# An antibody Fv against a Micrococcales nucleotidyl transferase domain

A leucine on one of the target's helices lies where both chains of the starting antibody meet it, with more nonpolar residues beside it and a group of aspartates nearby. The target is a polymerase nucleotidyl transferase domain-containing protein from Micrococcales, possibly just one domain of it. All structures and binding outcomes here come from computation, not measurement.

Target sequence: MPRLAKLRANRARIHTIASGHGASNVRFFGSVARGDDGPGSDVDLLVDLDVHTRGLLPLAAMSDELSVLLDERVDVVASGALAREVLTSALSEAVPL

Starting Fv: VH: QVQLQESGGDLVKPGGSLRLSCAASGFTFSDNSMNWVRQAPGKGLEWLSSINSGGSITNYADSVKGRFTISRDNAKNSLYLQMNSLRAEDTAVYYCARSMPPGGYFLYLDYWGQGTLVTVSS VL: QSALTQPPSASGSPGQSVTISCTGTSSDVRYGLHASWYQQHPGKAPKLMIYEDSKRPSGVPDRFSGSKSGNTASLTVSGLQAEDEADYFCSSVKRTYEYVFGGGTKLTVL

Structure prediction before any mutation:
């Protein structure tokens, strides 16, 4: 459970980093949300970000900064950048942070 | 009308340095992320680097990381690529390209310059 | 090897339809991120033809259409015309948020 515990222990800093890049509504999904993460698993975060205004570079920066913060491989994706089917799947398992 | 004009392409020896410029007009340059893309003669497109509208976030392809530096001067509507430690495989036409405009062209390279040729040869 | 795989060539007769595929993997291309397509005539800069999988910029004819299913994007050129003869590149985003281009497809109009 170290990944989920890391997320909860760092909630305030994660939200600060996200808001600094214009992102909001931070959620986790994927293997950590399902409780089946293993040694090679990523930490998958879903955010709201206006990618049509801000582009993808803030997502890259957030992923790097949060990976350093959590000492994990963190992948940040924006709900507005996902295809409809993929977004629906991610939202079905997403948990607010 | 949107215009992008690259300059600074030249013949240079391996290990040398070169600085490319891209002059932008016809849009609010400071609103857009900008990119460098190259194309070796007879080959496909290779993305090299991106810089966000404010210049605070950059990203690089592994092939150029540590050797090339992207920068911008929003007051001069100009994008730059500093290229160091040049190699023969850096021989290509270099394009600047716009991304991140309002209105549906974000995340994609909607306008391209005509390119400037860089040749790295002994 | 590019993270996006395209056939090196495609061909069709005037008036017909041609579809060009572009396939990525989840290890190299972010799952569910959108694709775009560029046309390049010889000696010219690339031109954006399709963005967000299926949308056309202003000025691109509606005979150019795009779609995506799973990890495969497709560009279809219907009503094929001589001026459609060009190289076509797909692009998307790698897991590292780097842009990536497919190797390109040379479309020949017979």
């Amino acid at each position: 459970m170290p990944r989920l515990a890391k997320l909860r222990a760092n909630r305030a800093r994660i939200h600060t980093i996200a808001s600094g890049h214009g992102a909001s509504n931070v959620r986790f999904f994927g293997s950590v949300a399902r409780g089946d993460d293993g040694p090679g698993s990523d930490v998958d975060l879903l955010v709201d970000l206006d990618v049509h205004t801000r582009g993808l570079l803030p997502l890259a920066a957030m992923s790097d900064e949060l990976s350093v913060l959590l000492d994990e491989r963190v992948d940040v994706v924006a709900s507005g950048a996902l295809a409809r089917e993929v977004l629906t799947s991610a939202l079905s398992e997403a948990v607010p942070l | 009308q949107v215009q992008l004009q690259e300059s600074g392409g030249d013949l240079v020896k391996p290990g040398g340095s070169l600085r490319l410029s891209c002059a932008a007009s016809g849009f609010t340059f400071s609103d857009n992320s900008m990119n460098w893309v190259r194309q070796a003669p007879g080959k496909g497109l290779e993305w090299l680097s991106s810089i966000n509208s404010g210049g605070s976030i950059t990203n690089y392809a592994d092939s150029v990381k540590g050797r090339f530096t992207i920068s911008r001067d929003n007051a001069k509507n100009s994008l730059y690529l500093q290229m160091n430690s040049l190699r023969a495989e850096d021989t290509a036409v270099y394009y600047c390209a716009r991304s991140m405009p309002p209105g549906g062209y974000f995340l994609y390279l909607d306008y391209w310059g005509q390119g400037t040729l860089v040749t790295v040869s002994s | 090897q590019s993270a996006l795989t395209q056939p090196p060539s495609a061909s069709g007769s005037p008036g017909q339809s041609v579809t060009i595929s572009c396939t990525g993997t989840s290890s190299d291309v972010r799952y569910g991120l959108h694709a775009s397509w560029y046309q390049q005539h010889p000696g010219k800069a690339p031109k954006l033809m399709i963005y967000e999988d299926s949308k056309r910029p202003s000025g691109v004819p509606d005979r150019f259409s795009g779609s995506k299913s799973g990890n495969t994007a497709s560009l279809t050129v219907s009503g094929l015309q001589a001026e459609d003869e060009a190289d076509y590149f797909c692009s998307s985003v790698k897991r590292t948020y780097e842009y990536v281009f497919g190797g390109g497809t040379k479309l020949t109009v017979l």

Numbering is sequential along each chain. Antibody residues are marked VH or VL, and unmarked residues belong to the target. Each variant is built on and compared with the incumbent, the best design so far.

## The VL loops and their VH neighbours

Is VL Tyr97 to Phe predicted to be a gain-of-affinity substitution? The tyrosine lies against Leu56, Leu59 and Ala60 and hydrogen-bonds to the backbone of Val76. No, predicted affinity drops sharply, and the variant has no reliable placement on the target. Phenylalanine lacks only the hydroxyl, so that hydrogen bond probably helps fix the ring in position.

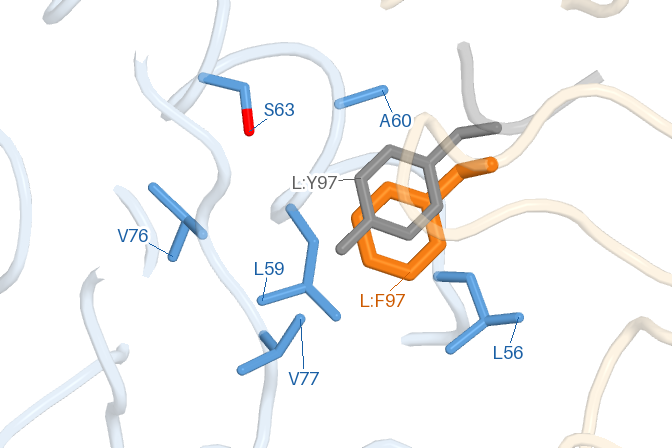
VL Tyr97 to Phe near Leu56, Leu59, Ala60 and Val76, with the old side chain gray, the new one orange and target residues blue. In every panel, a dashed line is a polar contact in that particular model; a bond that most other predictions lack is treated as absent in the text.

VH Leu107 rests on Leu56, while VL Tyr31 only grazes Leu82 and Val86. True or false: VH Leu107 to Tyr with VL Tyr31 to Phe changes predicted binding very little. True, and the incumbent stays. VH Tyr107 still covers Leu56, VL Phe31 finds no lasting partner, and VH Ile57 loses touch with Ala61. Exchanging one nonpolar contact with Leu56 for another seems to add little.

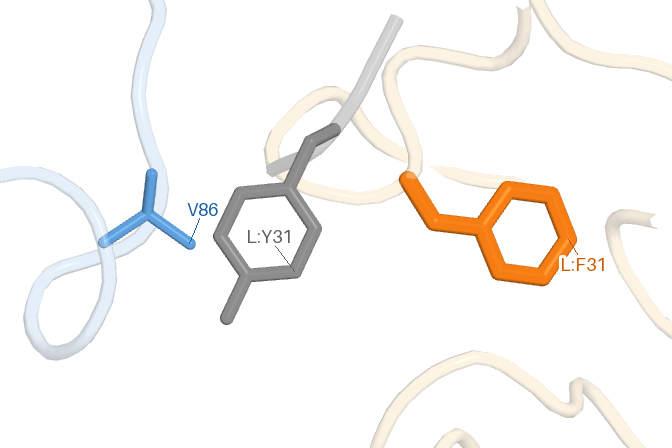
VL Tyr31 to Phe, shown with Val86.

Does VL Gly32 to Phe make the modelled association less stable? The glycine skims Ala81, Leu82, Ala83 and Val86. No, predicted stability is about the same, and the substitution is not kept. The ring makes no consistent target contact, which may be why its bulk neither helps nor hinders.

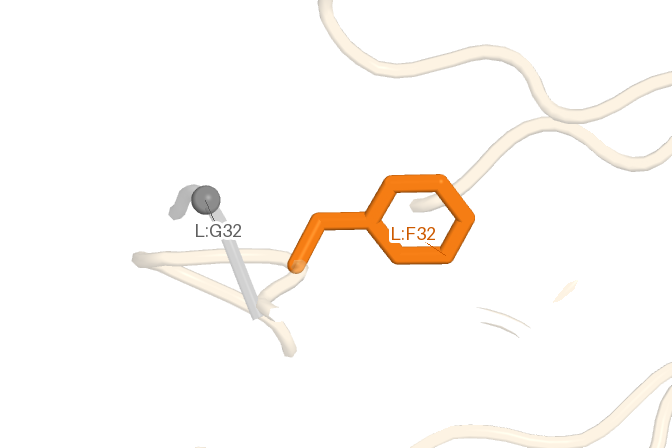
VL Gly32 to Phe, with the old binder overlaid on the new pose and no target residue close enough to draw.

Would VL Arg30 to Leu with VL Leu33 to Gly help or hurt the interaction? VL Arg30 forms a salt bridge with Asp75, and VL Leu33 brushes Ala81. They hurt, by the prediction, and the binding geometry becomes uncertain. Losing the charge pair is a plausible cause, though the glycine could also loosen the loop.

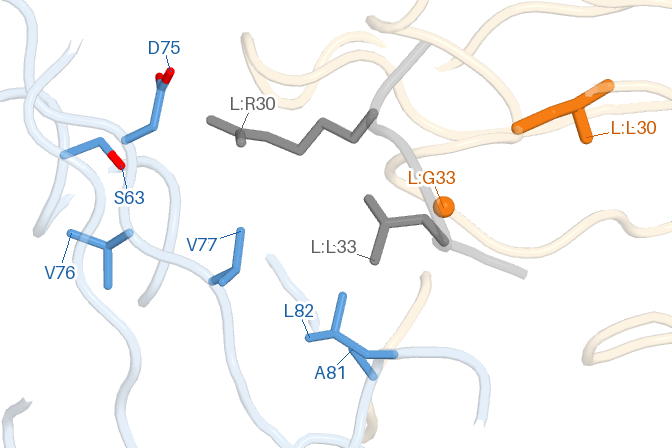
VL Arg30 to Leu and VL Leu33 to Gly, overlaid on the earlier design's pose near Asp75, Val77, Ala81 and Leu82.

What is the expected binding outcome of VH Leu107 to Val, which shortens a side chain touching Leu56? Probably unchanged binding, so the incumbent stands. Valine no longer holds a target contact, but VH Gly103 gains a backbone-to-backbone hydrogen bond with Gly55. The loss and gain may offset each other.

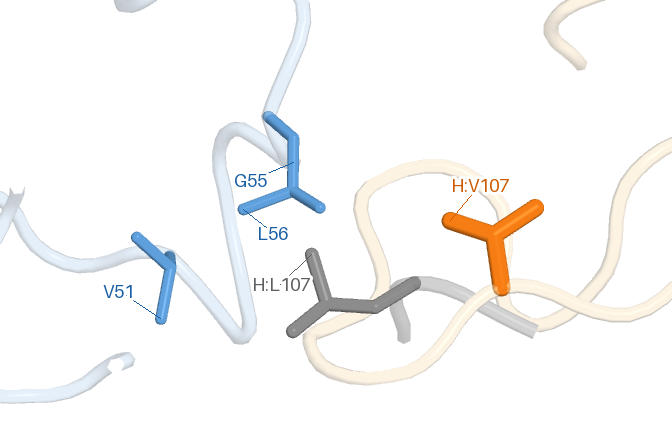
VH Leu107 to Val beside Val51, Gly55 and Leu56.

VH Ser50 sits against Leu57, and VL Gly32 lightly meets the stretch from Ala81 to Val86. Does VH Ser50 to Phe with VL Gly32 to Trp bring a predicted gain in affinity? No, computed affinity falls steeply, and no dependable complex emerges. Since VL position 32 tolerated phenylalanine, crowding at VH position 50 is a reasonable suspicion, but the larger tryptophan cannot be cleared.

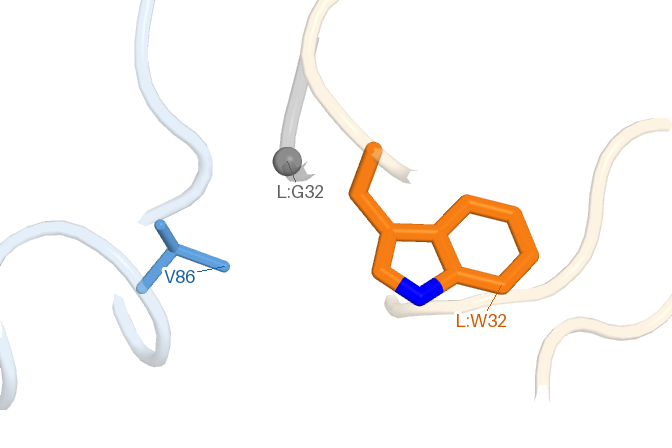
VL Gly32 to Trp, shown with Val86.

VH Leu107 touches Leu56, VL Leu33 grazes Ala81, and VL Arg95 forms salt bridges with Asp42 and Asp75 despite lying near the like-charged Arg73. True or false: combining VH Leu107 to Glu, VL Leu33 to Ile and VL Arg95 to Asp changes predicted binding very little. False; it deteriorates badly, leaving the pose unresolved. An aspartate facing aspartates should be repelled, and glutamate may suit Leu56 poorly, but these effects are not separated.

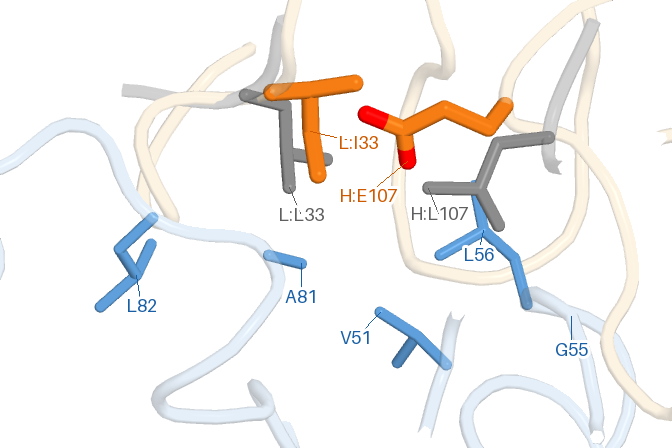
VH Leu107 to Glu and VL Leu33 to Ile, overlaid on the earlier design's pose near Gly55, Leu56, Ala81 and Leu82.

## The VH loops and the rim of the site

Do VH Asn59 to Arg, VH Leu107 to Tyr and VL His34 to Arg together make the modelled association less stable? VH Asn59 just reaches Leu57, VH Leu107 lies on Leu56, and VL His34 has no regular partner. No, association is predicted to become much more stable, and this variant becomes the incumbent.

VH Arg59 lies along Leu57 and Ala60 and forms a salt bridge with Asp64. VH Tyr107 keeps the Leu56 contact, VL Arg34 reaches Ala83, and the VH Pro101 backbone hydrogen-bonds to His52. Arginine suits a helix face where nonpolar residues adjoin an acid, because its long stem can cover them while its tip pairs with the charge. Still, no substitution can claim the gain alone.

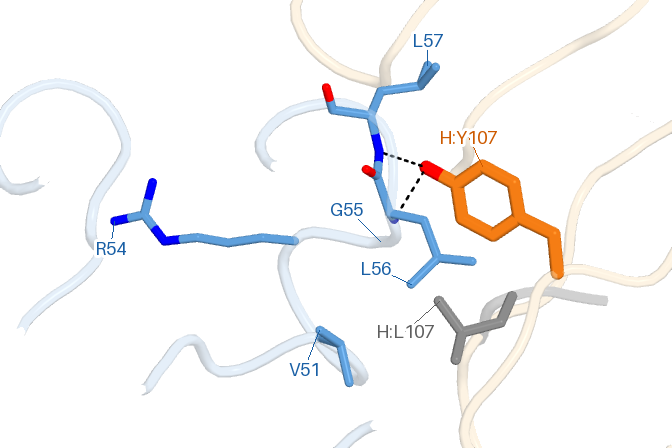
VH Leu107 to Tyr among Val51, Gly55, Leu56 and Leu57.

Would VH Tyr105 to Gly, which removes a ring lying against Gly80 and Ala81, help or hurt the interaction? It is predicted to help, and the glycine is carried forward. It has no persistent target contact itself; VH Met100 gains one with Gly55, and the VH Pro101 bond to His52 disappears. These contacts do not readily explain the gain, although a more flexible CDR-H3 might settle more comfortably.

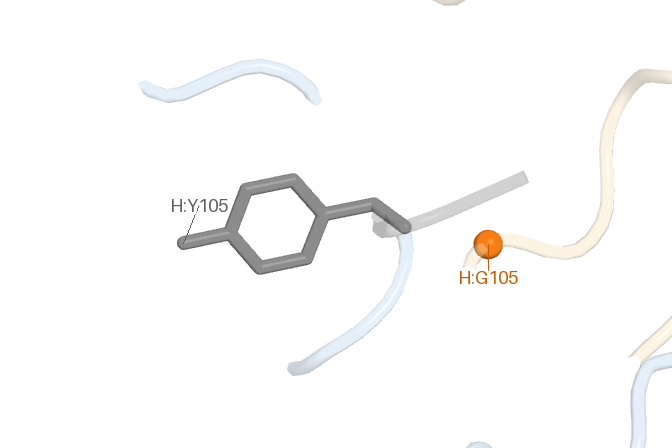
VH Tyr105 to Gly, with the old binder overlaid on the new pose and no target residue near enough to draw.

## CDR-L3 and the adjoining loops

What is the expected binding outcome of VL Arg34 to His, VL Val93 to Leu and VL Tyr97 to Asn together? VL Arg34 now hydrogen-bonds to the Ala81 backbone, VL Val93 has no firm contact, and VL Tyr97 retains its nonpolar neighbours and its bond to Val76. Probably greatly diminished binding, with no trustworthy pose. Asparagine is likely too short and polar to replace the tyrosine, though the other substitutions may contribute.

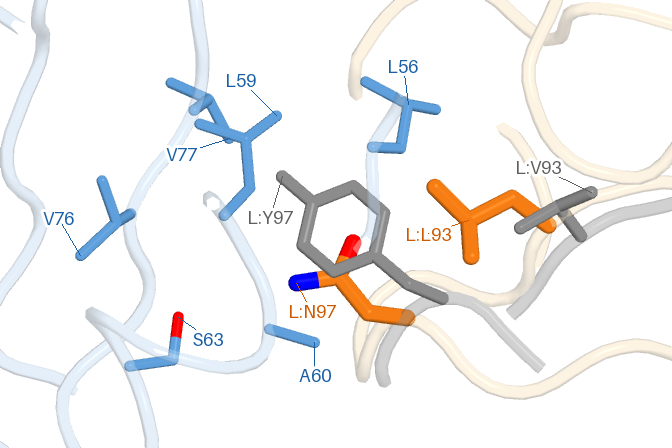
VL Tyr97 to Asn and VL Val93 to Leu near Leu56, Leu59, Ala60 and Val76.

VH Asn52 touches Leu57, the VH Gly104 backbone hydrogen-bonds to His52, and VL Tyr97 bonds to Val76. Is the combination of VH Asn52 to Leu, VH Gly104 to Ala and VL Tyr97 to Phe a predicted gain in affinity? No, modelled affinity is far lower, and the Fv cannot be placed with confidence. VL Phe97 alone had the same effect earlier, so little can be inferred about the VH substitutions.

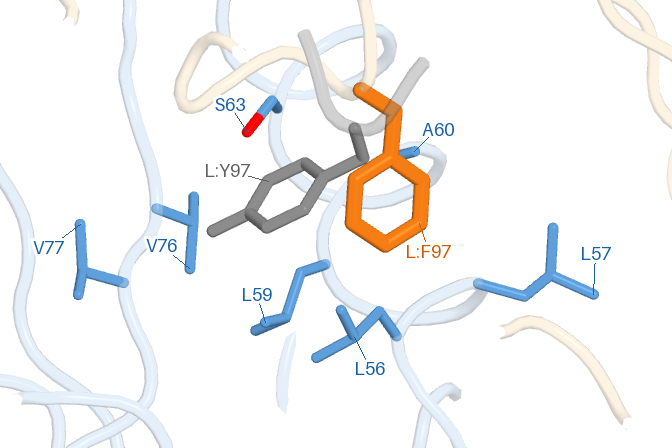
VL Tyr97 to Phe beside Leu56, Leu59, Ala60 and Val76.

True or false: VL Arg95 to Ser, at the residue that pairs with Asp42 and Asp75 near Arg73, changes predicted binding very little. False; it deteriorates severely, and no convincing arrangement remains. This substitution stands alone and adds no negative charge, so simply losing the arginine appears to be enough. Its salt bridges seem to outweigh any repulsion from Arg73.

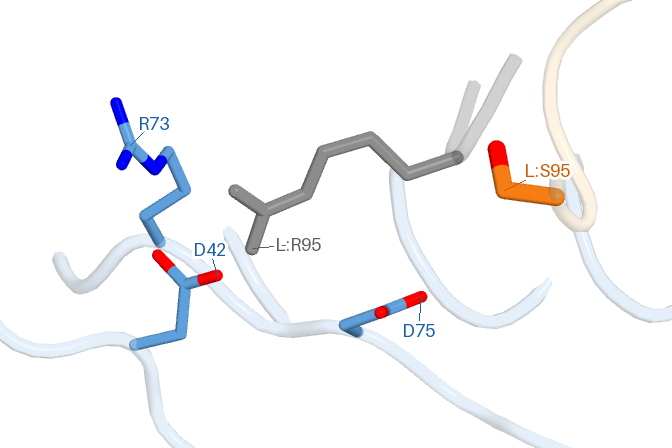
VL Arg95 to Ser, shown with Asp42, Arg73 and Asp75.

## The surface around Leu57

Does VH Ile57 to Phe make the modelled association less stable? The isoleucine nestles against Leu57, Pro58 and Ala61. Yes, predicted stability falls a long way. The ring touches Leu57, Ala60, Ala61 and Asp64 but leaves Pro58. Meanwhile VH Arg59 loses its hold on Leu57 and Ala60, and VL Tyr31 parts from Phe29. The larger side chain probably takes space the arginine was using.

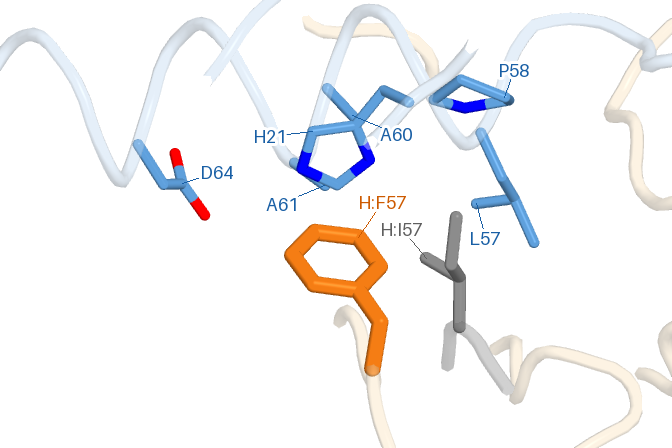
VH Ile57 to Phe among Leu57, Pro58, Ala60, Ala61 and Asp64.

Would VH Ser33 to Trp help or hurt the interaction, given that the serine only brushes Leu57? It hurts greatly in the prediction. Tryptophan does lie against Leu57, but the pose shifts: VH Asn52 leaves Leu57, VH Ile57 leaves Ala61, and VH Gly104 loses its bond to His52. There is apparently too little room for so large a ring.

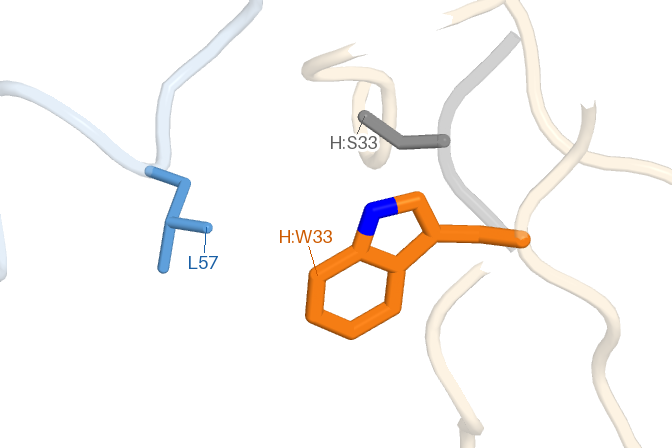
VH Ser33 to Trp next to Leu57.

## From the Gly55 loop to the Asp75 strand

VH Met100 touches Thr53 and Gly55. VL Tyr31 by now lies against Phe29, Asp75, Val77 and Leu82 and hydrogen-bonds to Asp44 and Asp75. What is the expected binding outcome of VH Met100 to Glu with VL Tyr31 to Phe? Probably improved binding, and both substitutions join the incumbent.

VH Glu100 meets Gly55 and Leu56 and hydrogen-bonds to the Leu56 backbone. VL Phe31 keeps Asp75 and Val77 but gives up the hydrogen bonds. The VH Gly104 bond to His52 and a VH Phe106 contact with Ala81 also go. A carboxylate is a good partner for an exposed backbone amide near the start of a helix, which may explain the gain, though the glutamate is never tried alone.

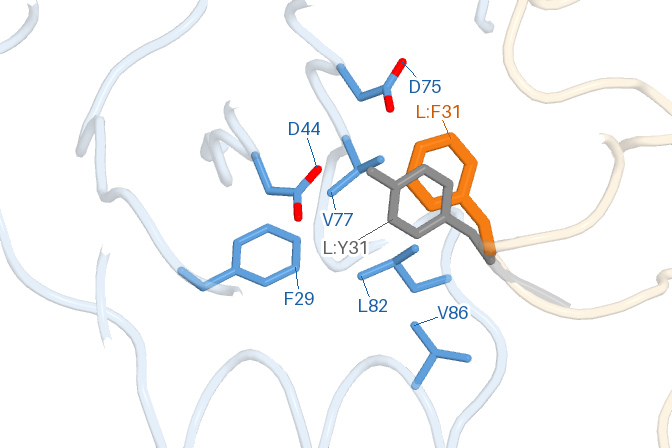
VL Tyr31 to Phe among Phe29, Asp44, Asp75, Val77 and Leu82.

Is VL Phe31 to Tyr with VL Arg95 to Gly predicted to raise affinity? VL Phe31 rests on Asp75 and Val77, and VL Arg95 pairs with Asp42 and Asp75. No, predicted affinity is much reduced, and the docking is uncertain. Earlier incumbents carried VL Tyr31, whereas every replacement of VL Arg95 has accompanied a large drop, so the missing arginine is the likelier cause.

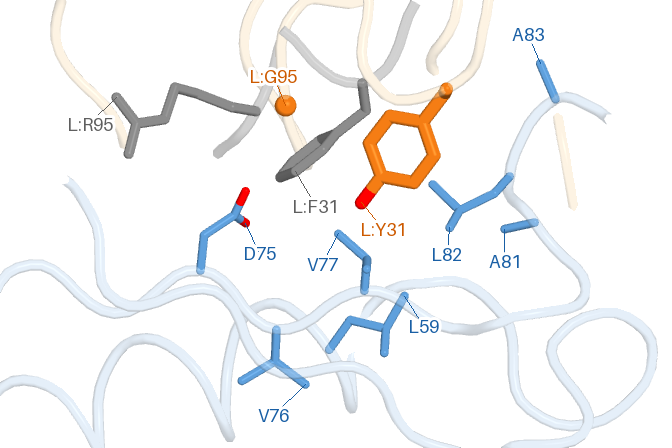
VL Phe31 to Tyr and VL Arg95 to Gly near Asp75, Val77, Ala81 and Leu82.

## The contacts around Ala60 and Ala61

VL Arg34 touches Ala83 and bonds to the Ala81 backbone, VL Thr96 grazes Ala60, and VL Tyr97 lies on Leu56, Leu59 and Ala60 while bonding to Val76. True or false: VL Arg34 to Phe, VL Thr96 to Gln and VL Tyr97 to Trp together change predicted binding very little. True, so the incumbent remains.

VL Trp97 keeps the nonpolar contacts without the Val76 bond, and VL Phe34 meets Leu82 and Ala83. VL Gln96 touches Leu59 and Val77 and hydrogen-bonds to the backbones of Ala78 and Ala81. VH Arg59 gains an Ala61 contact and a bond to the Ala60 backbone, while VH Glu100 loses its packing with Leu56 and VL Arg95 its bridge to Asp42. The new bonds may compensate, so the hydroxyl of VL Tyr97 seems dispensable when other anchors are supplied.

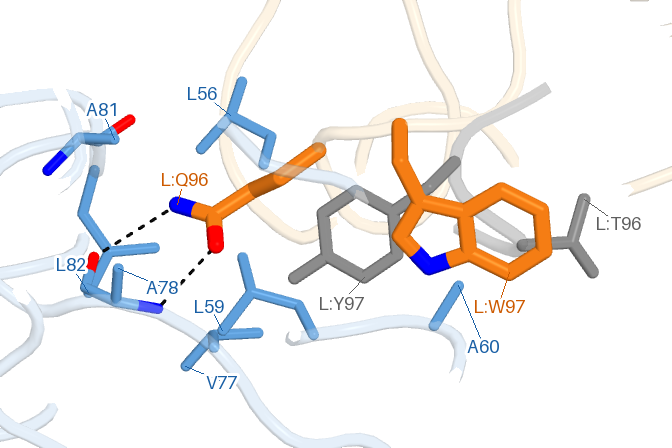
VL Tyr97 to Trp and VL Thr96 to Gln near Leu56, Leu59, Val77, Ala78 and Ala81.

Does VH Ile57 to Trp make the modelled association less stable? The isoleucine still covers Leu57, Pro58 and Ala61. Yes, it is predicted to be far less stable. Tryptophan keeps Leu57 and Ala61 but loses Pro58, and the Fv shifts. VH Pro101 reaches Gly55 and VL Val93 reaches Leu56, but VH Arg59 leaves Ala60, and VH Glu100 loses its Gly55 contact and its bond to Leu56. As with phenylalanine, the ring seems too bulky here.

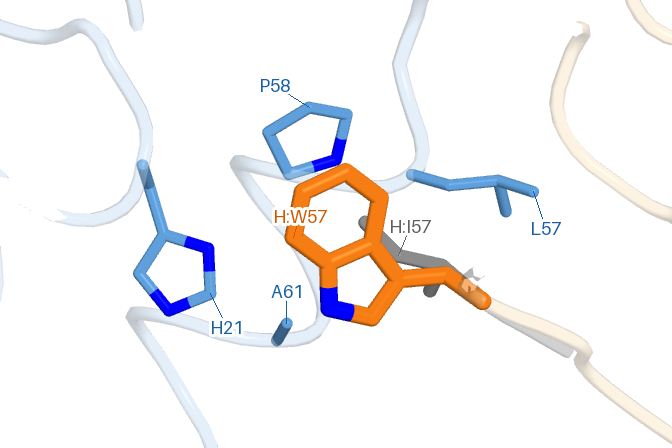
VH Ile57 to Trp beside His21, Leu57, Pro58 and Ala61.

## What the target wants from a binder

The best design carries VH Arg59, VH Glu100, VH Gly105, VH Tyr107, VL Phe31 and VL Arg34. It is predicted to bind far better than the starting Fv, with a confidently modelled interface.

Final Fv: VH: QVQLQESGGDLVKPGGSLRLSCAASGFTFSDNSMNWVRQAPGKGLEWLSSINSGGSITRYADSVKGRFTISRDNAKNSLYLQMNSLRAEDTAVYYCARSEPPGGGFYYLDYWGQGTLVTVSS VL: QSALTQPPSASGSPGQSVTISCTGTSSDVRFGLRASWYQQHPGKAPKLMIYEDSKRPSGVPDRFSGSKSGNTASLTVSGLQAEDEADYFCSSVKRTYEYVFGGGTKLTVL

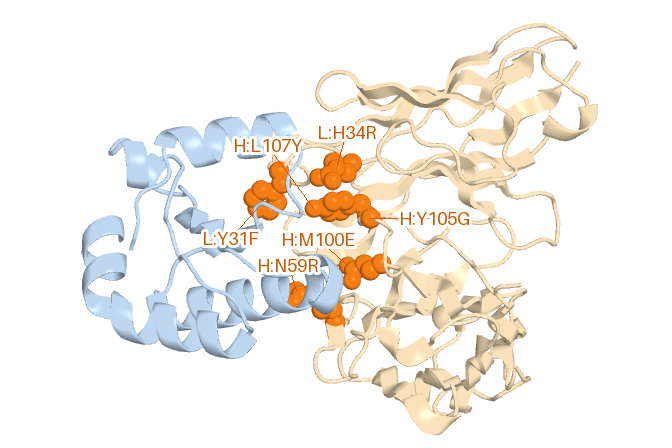
The whole final complex, with the target pale blue, the binder pale orange and side chains that differ from the start as orange spheres.

The predictions favor positive charge facing the target's aspartates. VL Arg95 pairs with Asp42 and Asp75 and has the clearest support. VL Arg30 ends up bridging Asp42, Asp44 and Asp75, and VH Arg59 reaches Asp64, though neither is tested alone.

On the nonpolar helix, they favor a close fit: compact VH Ile57 over Leu57, Pro58 and Ala61, with VH Phe106 and VH Tyr107 against Leu56. VL position 97 suits an aromatic ring with a polar anchor, supplied by tyrosine itself or perhaps by a neighbour. Exposed backbone offers further holds, with VH Glu100 bonding to Leu56 and VL Arg34 and VH Tyr107 to Ala81. Glycine is preferred to tyrosine at VH position 105.

The predictions argue against removing the VL arginines that face the aspartates, stripping the hydroxyl from VL Tyr97 without compensation, and crowding Leu57 with large rings at VH positions 33 or 57.